Design review of a nanobody against a tetratricopeptide repeat protein

The target is a tetratricopeptide repeat protein from Haemophilus influenzae.

Target sequence, possibly one domain of the protein: MEAANKGDYQTALKLLQPLAAQGHAKAQFNLGTMYHNGEGVKRDLSKAKEWLRKACDKDNKKARDTLKM

Starting nanobody, numbered sequentially along the chain: QVQLVESGGGLVQAGGSLRLSCAASGRTSSDDTYGWFRQAPGKERDIVAAILPSEGITYYADSVKGRFTISRDNAKNTVYLQMNSLKPEDTAVYYCNAVDIWLPVPEMKFSWGQGTQVTVSS

Modelled complex:
Amino acid sequence: MEAANKGDYQTALKLLQPLAAQGHAKAQFNLGTMYHNGEGVKRDLSKAKEWLRKACDKDNKKARDTLKM
Amino acid sequence: QVQLVESGGGLVQAGGSLRLSCAASGRTSSDDTYGWFRQAPGKERDIVAAILPSEGITYYADSVKGRFTISRDNAKNTVYLQMNSLKPEDTAVYYCNAVDIWLPVPEMKFSWGQGTQVTVSS
């Protein structure tokens, strides 16, 4: 289970990173939560906040809630 | 769960074209995001192109921009990758994949096909 999740996290990164770079708000939110929780990447709250703020600028409520954490 | 079958690969000379197909069956959803990935020998499986469901938004890796076009036909549950101006460095096994990116990341499950070989000779 954990090994399968690790493979899925790497695939998620490869898909979400370019979409987030294009400005896709859900991708930015998901990438931010990956950094916030250390999912497939080393936990990095600075990067998490950066991505979540970008998603928040596109009026994503879940991104705003995560930033308050 | 969704089952994916890639087809349309083959041997082609540089400068040529191929059209790959990814036929989806089983539990399919119009909300799935489809991606084409490729893996050359000894390399990681990397993204080539993606197509999102709700807005028709597409992504292309820089190495294929202007040469490859991803499209989908929801009525046929099929995603296509039109590959033009092929180069030897495009040689790889091409895989399609489907995932719902609106799910929380820990809940995402990526469905993969078996792959189709594309070989571009100089």

Everything said here about contacts and binding is inferred from computed structures, and nothing has been measured.

1. V105Y and F110K, both in the binder's CDR3, are predicted to be severely damaging. Val105 originally rests against target Tyr9, Asn30 and Met34, and Phe110 against target Asp8, Thr11 and Ala12. The variant cannot be placed reliably on the target, so crowding by tyrosine and the cost of burying lysine are only possible explanations. The starting design is kept.

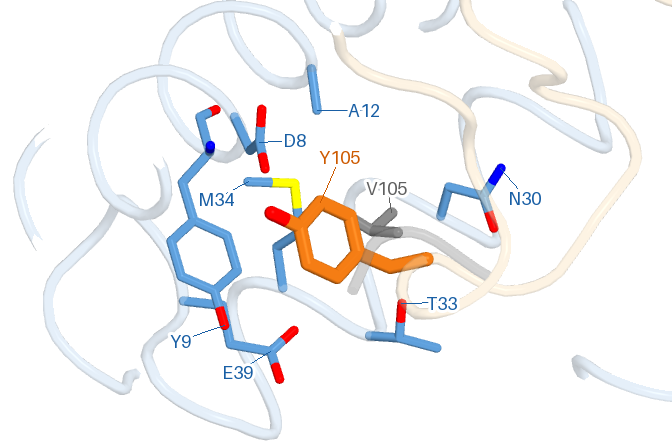
V105Y near target Tyr9, Asn30 and Met34, with the old side chain gray, the new one orange and target residues blue. Each close-up shows one of several predicted models, with close polar atoms joined by dashes; the text goes by what most predictions agree on, which may be fewer bonds.

2. Pairing P106N with F110L in CDR3 is expected to reduce affinity, and neither is kept. Pro106 lies against target Glu39, whereas asparagine only grazes Glu39 and Tyr9. Leu110 still meets target Asp8 and Thr11 but misses Ala12, so looser packing at either position could be responsible.

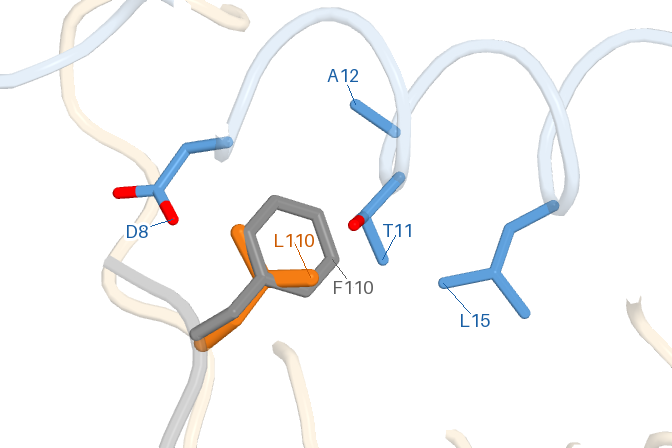
F110L beside target Asp8, Thr11, Ala12 and Leu15.

3. I57L, in CDR2, is predicted to be tolerated. Both side chains lean on target His24, as suits their similar size and hydrophobicity. With no clear gain, the starting sequence remains the best design so far.

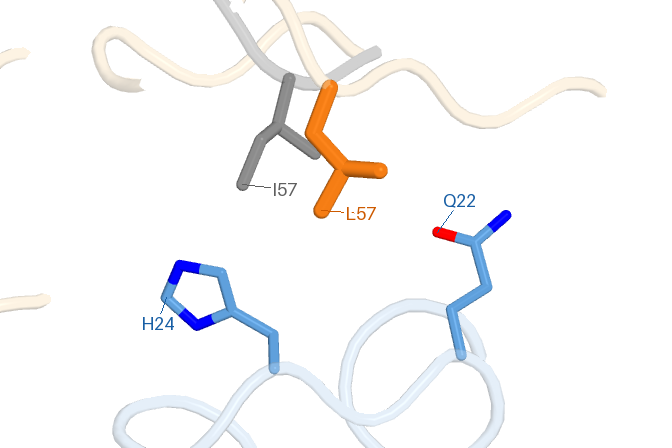
I57L beside target Gln22 and His24.

4. The CDR3 edits V105P and P106S are expected to enhance affinity, and both carry forward. Pro105 keeps valine's contacts with target Asn30 and Met34 and exchanges Tyr9 for Thr33. Ser106 gives up packing against target Glu39, only brushing it, Asn5 and Tyr9. The proline ring may fit the target helix better or steady the loop, though the edits cannot be separated. The gain comes despite a lost salt bridge between binder Asp46 and target Lys14.

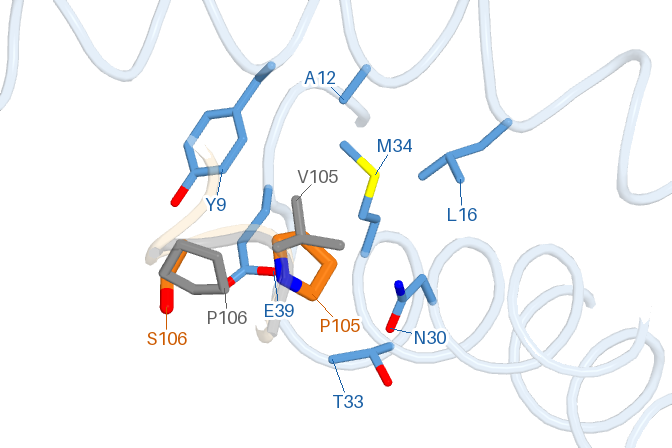
V105P and P106S among target Tyr9, Asn30, Thr33, Met34 and Glu39.

5. A variant with Y59V in CDR2 and P105L in CDR3 is predicted to be damaging and is dropped. Val59 keeps target Pro18 but trades Gln22 for Leu19. Leu105 keeps target Met34 while moving from Asn30 and Thr33 to Tyr9 and Glu39, suggesting that it is too long to sit where proline does.

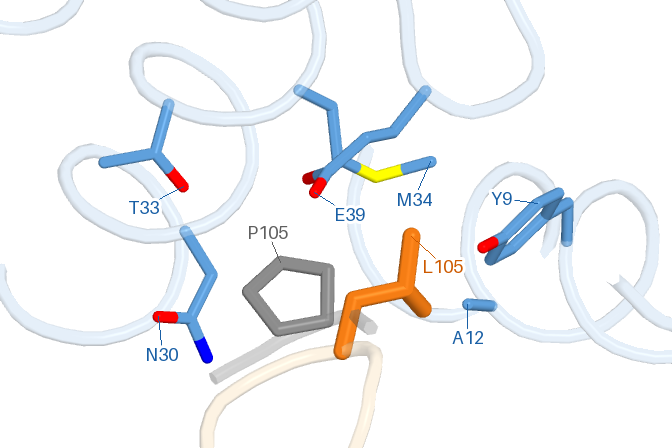
P105L among target Tyr9, Asn30, Thr33, Met34 and Glu39.

6. In CDR1, T33S is expected to leave affinity about the same and is not adopted. Without threonine's methyl group, the residue loses its contact with target Leu15. That contact may matter little, or new packing between binder Ile101 and target Leu16 may compensate.

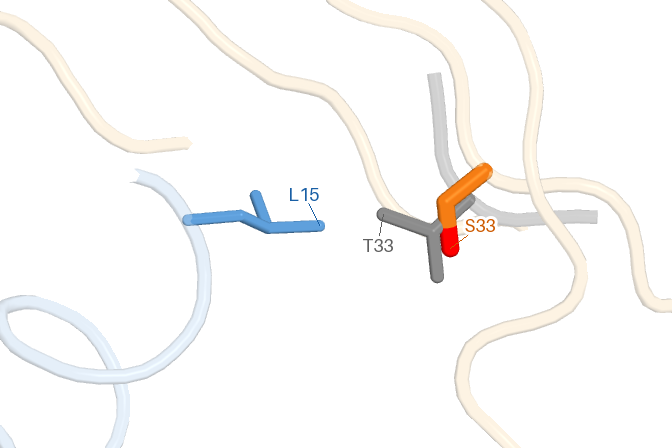
T33S beside target Leu15.

7. Together, S106G and K109S in CDR3 are expected to reduce affinity and are set aside. Light contacts from Ser106 to target Asn5 and Glu39 vanish, leaving glycine skimming Tyr9, as do those from Lys109 to target Met1 and Asp8. Such marginal losses explain little, but a more flexible loop or the missing positive charge could contribute.

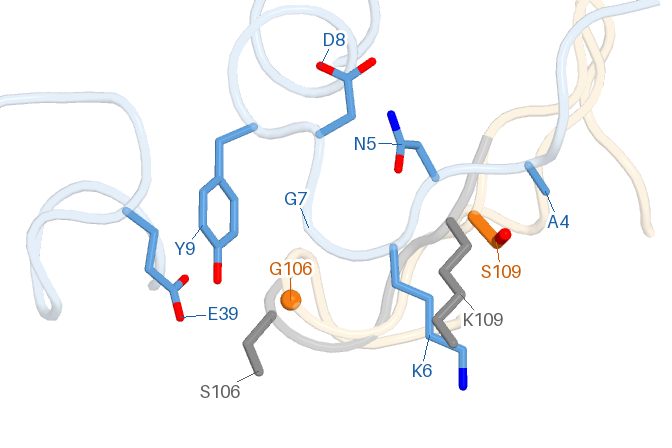
S106G and K109S near target Asn5, Asp8, Tyr9 and Glu39.

8. E107R, a charge reversal in CDR3, is predicted to be advantageous and joins the best design so far. Glu107 has no stable partner, while arginine lies against target Met1. Nearby, binder Ser106 gains a backbone-to-backbone hydrogen bond with target Ala4, binder Met108 meets target Leu16, and binder Lys109 forms a salt bridge with target Asp8. Replacing a negative charge plausibly lets the loop settle along the target's acidic N-terminal stretch.

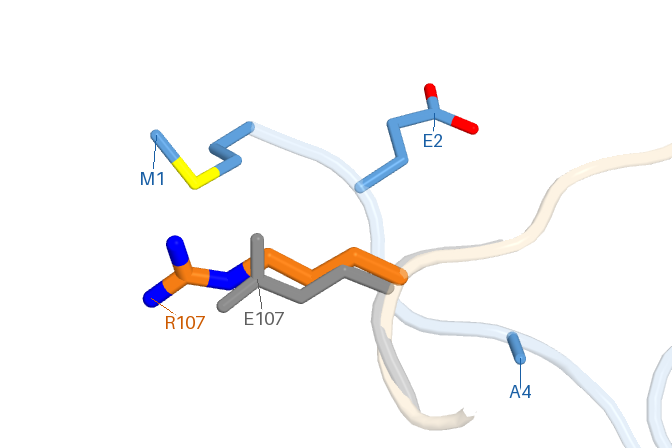
E107R beside target Met1, Glu2 and Ala4.

9. Applied to this newer design, I57L is expected to reduce affinity, so Ile57 stays. Either side chain now only grazes target His24, which does not explain the result. The salt bridge between binder Lys109 and target Asp8 disappears, a possible indirect cause. An edit tolerated in one background can be costly in another.

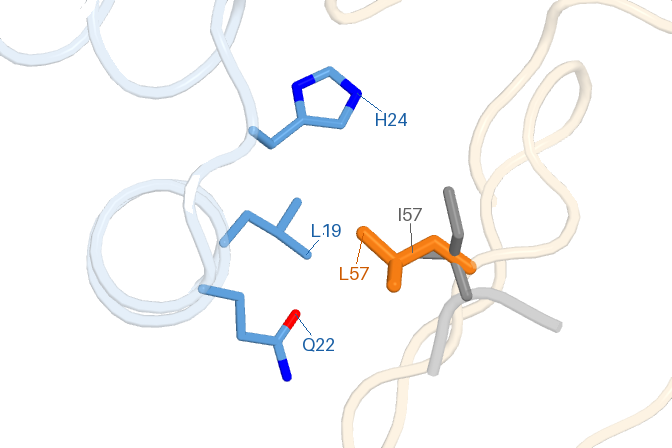
I57L near target Leu19, Gln22 and His24.

10. Combining I57Q with the reversion P105V is predicted to be damaging, and both are discarded. Gln57 makes the same faint contact with target His24 as isoleucine. Val105 returns from target Thr33 to Tyr9, and binder Met108 loses target Leu16 and Asn30. This fits a role for proline in organizing CDR3, although glutamine may share the blame.

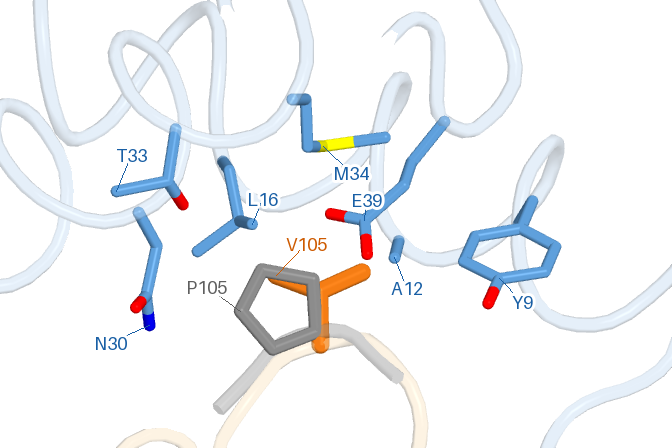
P105V among target Tyr9, Leu16, Asn30, Thr33 and Met34.

11. The CDR2 pair I57L and Y59F is expected to reduce affinity and is not retained. Leu57 only brushes target Gln22 and His24. Phe59 stays against target Pro18 but, lacking the hydroxyl, loses Gln22. Since I57L alone is unfavorable in this background, the hydroxyl's value remains uncertain.

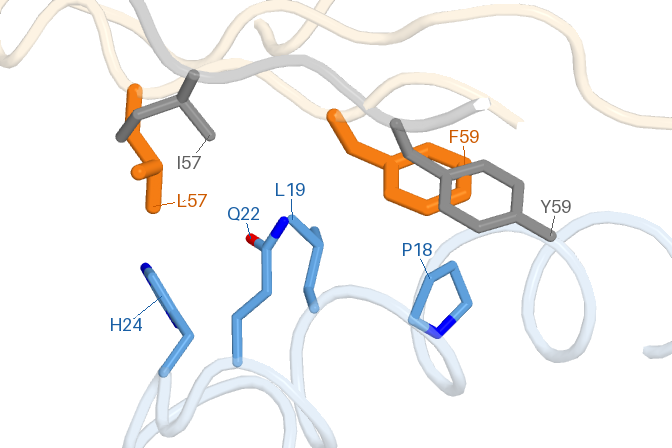
Y59F and I57L near target Pro18, Leu19, Gln22 and His24.

12. D32F in CDR1 and W102Y in CDR3 are expected to enhance affinity, making this variant the best design so far. Neither Asp32 nor Phe32 holds a lasting target contact, and Tyr102 lies against target Lys26 as tryptophan does. Elsewhere, binder Lys109 adds packing against target Asp8, while binder Met108 leaves target Asn30. These contacts do not clearly explain the gain or assign it to either edit.

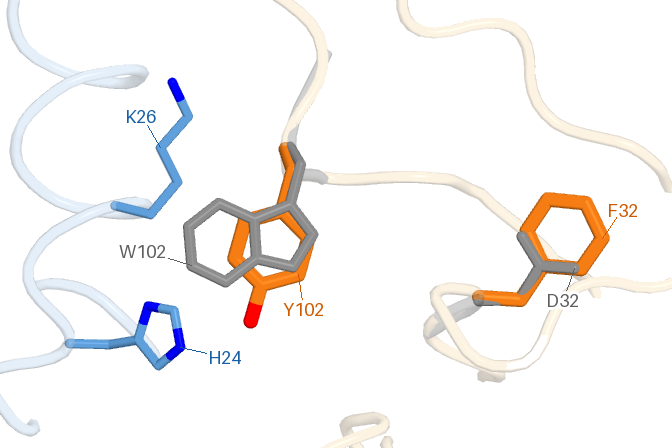
W102Y and D32F with target His24 and Lys26.

13. Y102A with S106P, both in CDR3, is predicted to be damaging and goes no further. Ala102 still touches target Lys26, though it has less surface to offer. Pro106 regains target Glu39 but loses the backbone hydrogen bond to Ala4, and binder Lys109 slips off target Glu2 and Ala3. Proline's restricted backbone, which has no amide hydrogen, may be incompatible with that pairing.

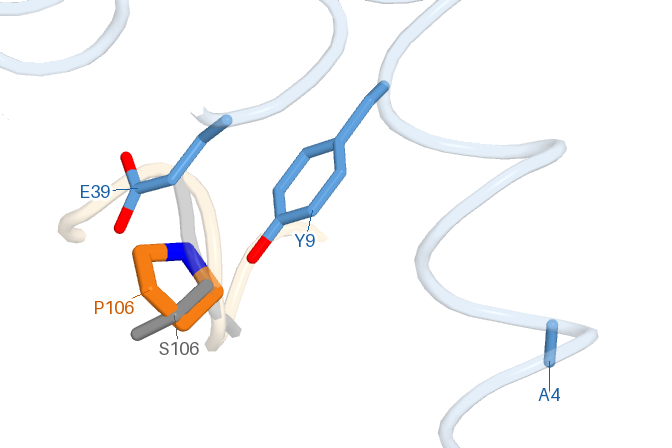
S106P near target Ala4, Tyr9 and Glu39.

14. Introducing aromatics into CDR3 through R107Y and K109W is expected to reduce affinity sharply, so both are rejected. Tyr107 loses arginine's light touch on target Glu2. Lys109 packs along target Glu2, Ala3 and Asp8 and pairs with Asp8's charge, whereas tryptophan merely grazes Ala4. Binder Ser106 also loses its backbone bond. Removing both positive charges probably spoils the match to this acidic patch.

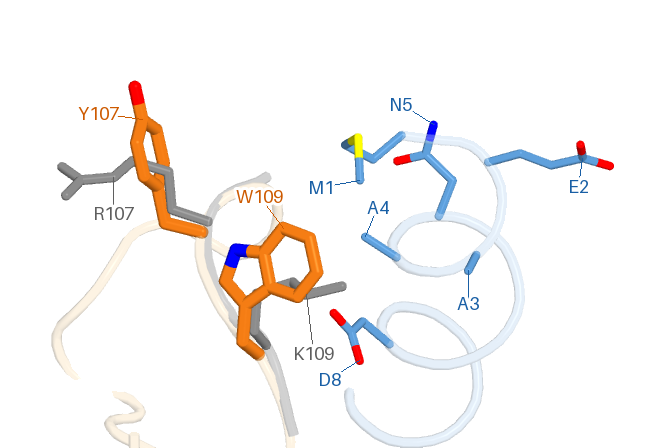
K109W and R107Y near target Glu2, Ala3, Ala4 and Asp8.

15. The CDR3 variant L103G with R107D is predicted to be strongly damaging and is dropped. Leu103's backbone hydrogen bond to target Asn30 gives way to faint contacts with Lys26 and Asn30, and Asp107 finds no steady partner. Binder Ser106 loses its bond to target Ala4, and binder Lys109 leaves target Glu2 and Ala3. Glycine may loosen the loop while aspartate repels the nearby acids.

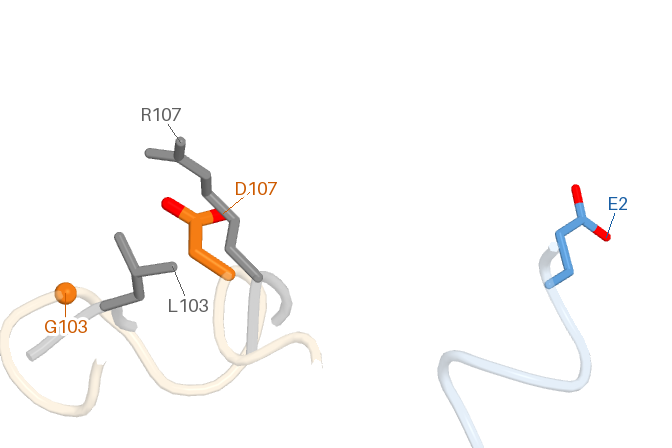
L103G and R107D with target Glu2.

16. At the base of CDR3, N97S is predicted to be tolerated but is not carried forward. Asparagine's marginal contact with target Thr11 disappears, as does packing between binder Phe37 and target Lys14. Neither appears essential.

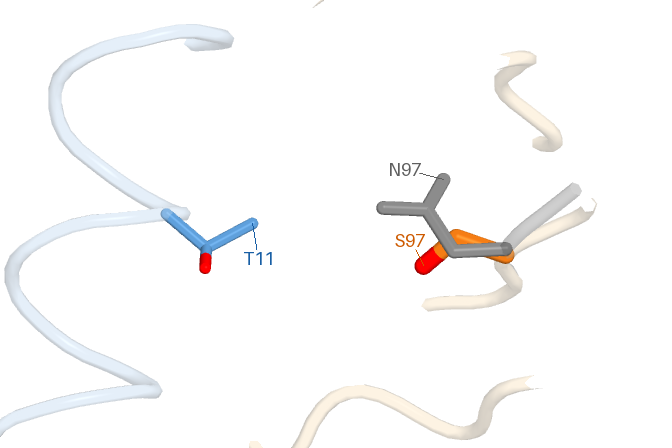
N97S beside target Thr11.

17. K109T on its own is expected to reduce affinity, so lysine stays in CDR3. The short, neutral threonine scarcely reaches target Asp8, losing the salt bridge and the packing on Glu2 and Ala3. Backbone hydrogen bonds from binder Ser106 to target Ala4 and binder Phe110 to target Asp8 also go. This isolated edit suggests that lysine's reach and charge anchor the neighboring loop.

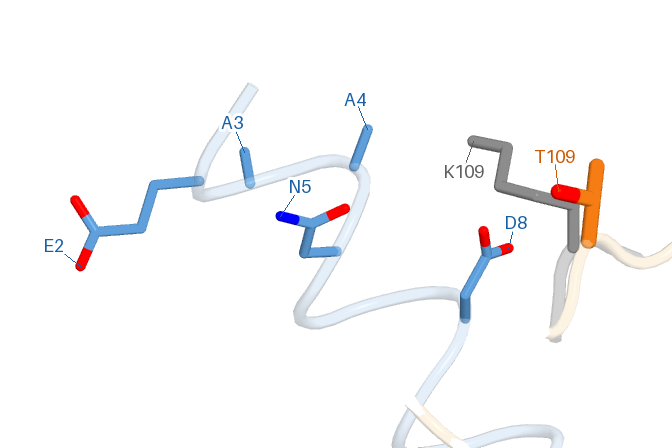
K109T near target Glu2, Ala3, Ala4 and Asp8.

18. Y59A in CDR2 and Y102N in CDR3 are predicted to be damaging, and neither is kept. Ala59 retains target Pro18 and adds Leu19, but Asn102 only skims target Lys26. Binder Leu103 loses its hydrogen bond to target Asn30, and binder Pro105 and Met108 lose target Thr33 and Leu16, respectively. The ring at 102 may help seat CDR3, though either edit could contribute.

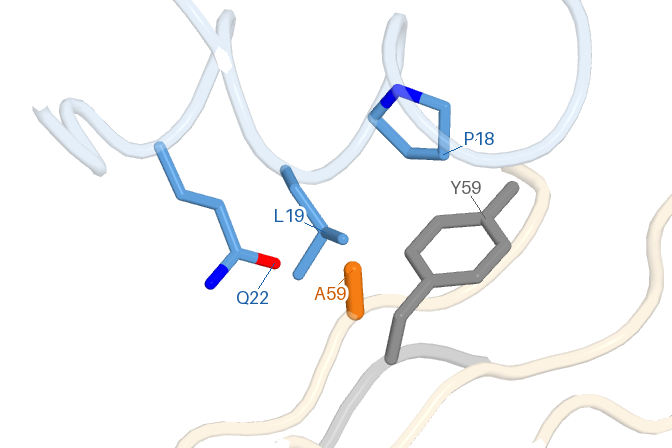
Y59A near target Pro18, Leu19 and Gln22.

The best design overall is variant 12, which carries D32F, W102Y, V105P, P106S and E107R. It is expected to enhance affinity greatly over the start, and its interface is modelled with confidence.

Final sequence: QVQLVESGGGLVQAGGSLRLSCAASGRTSSDFTYGWFRQAPGKERDIVAAILPSEGITYYADSVKGRFTISRDNAKNTVYLQMNSLKPEDTAVYYCNAVDIYLPPSRMKFSWGQGTQVTVSS

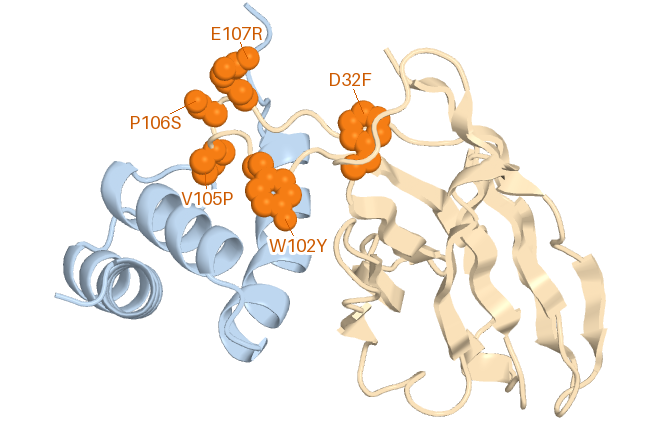
The final complex, with the target pale blue, the binder pale orange and side chains that differ from the start as orange spheres.

The predictions favor a positively charged CDR3 along the target's acidic N-terminal stretch. Single edits support Arg107, near target Glu2, and Lys109, which pairs with target Asp8. Evidence from paired edits favors compact Pro105 against target Asn30, Thr33 and Met34, Ser106 with its backbone bonded to target Ala4, and aromatic rings at 102, against target Lys26, and at 110, over the helix from Asp8 to Leu15. Binder Ile101 and Leu103 add backbone hydrogen bonds to target Asn30.

Outside CDR3, the favored design keeps Ile57 and rests Tyr59 on target Pro18. Binder Phe37, Ile47, Leu52 and Trp112 supply hydrophobic packing around target Thr11, Leu15 and Leu19, and binder Glu44 pairs with target Lys14, although these positions are untested. The predictions argue against an acid at 107 or the loss of lysine at 109 and, less certainly, against bulk at 105, glycine at 103 or 106, and non-aromatic replacements at 59, 102 and 110.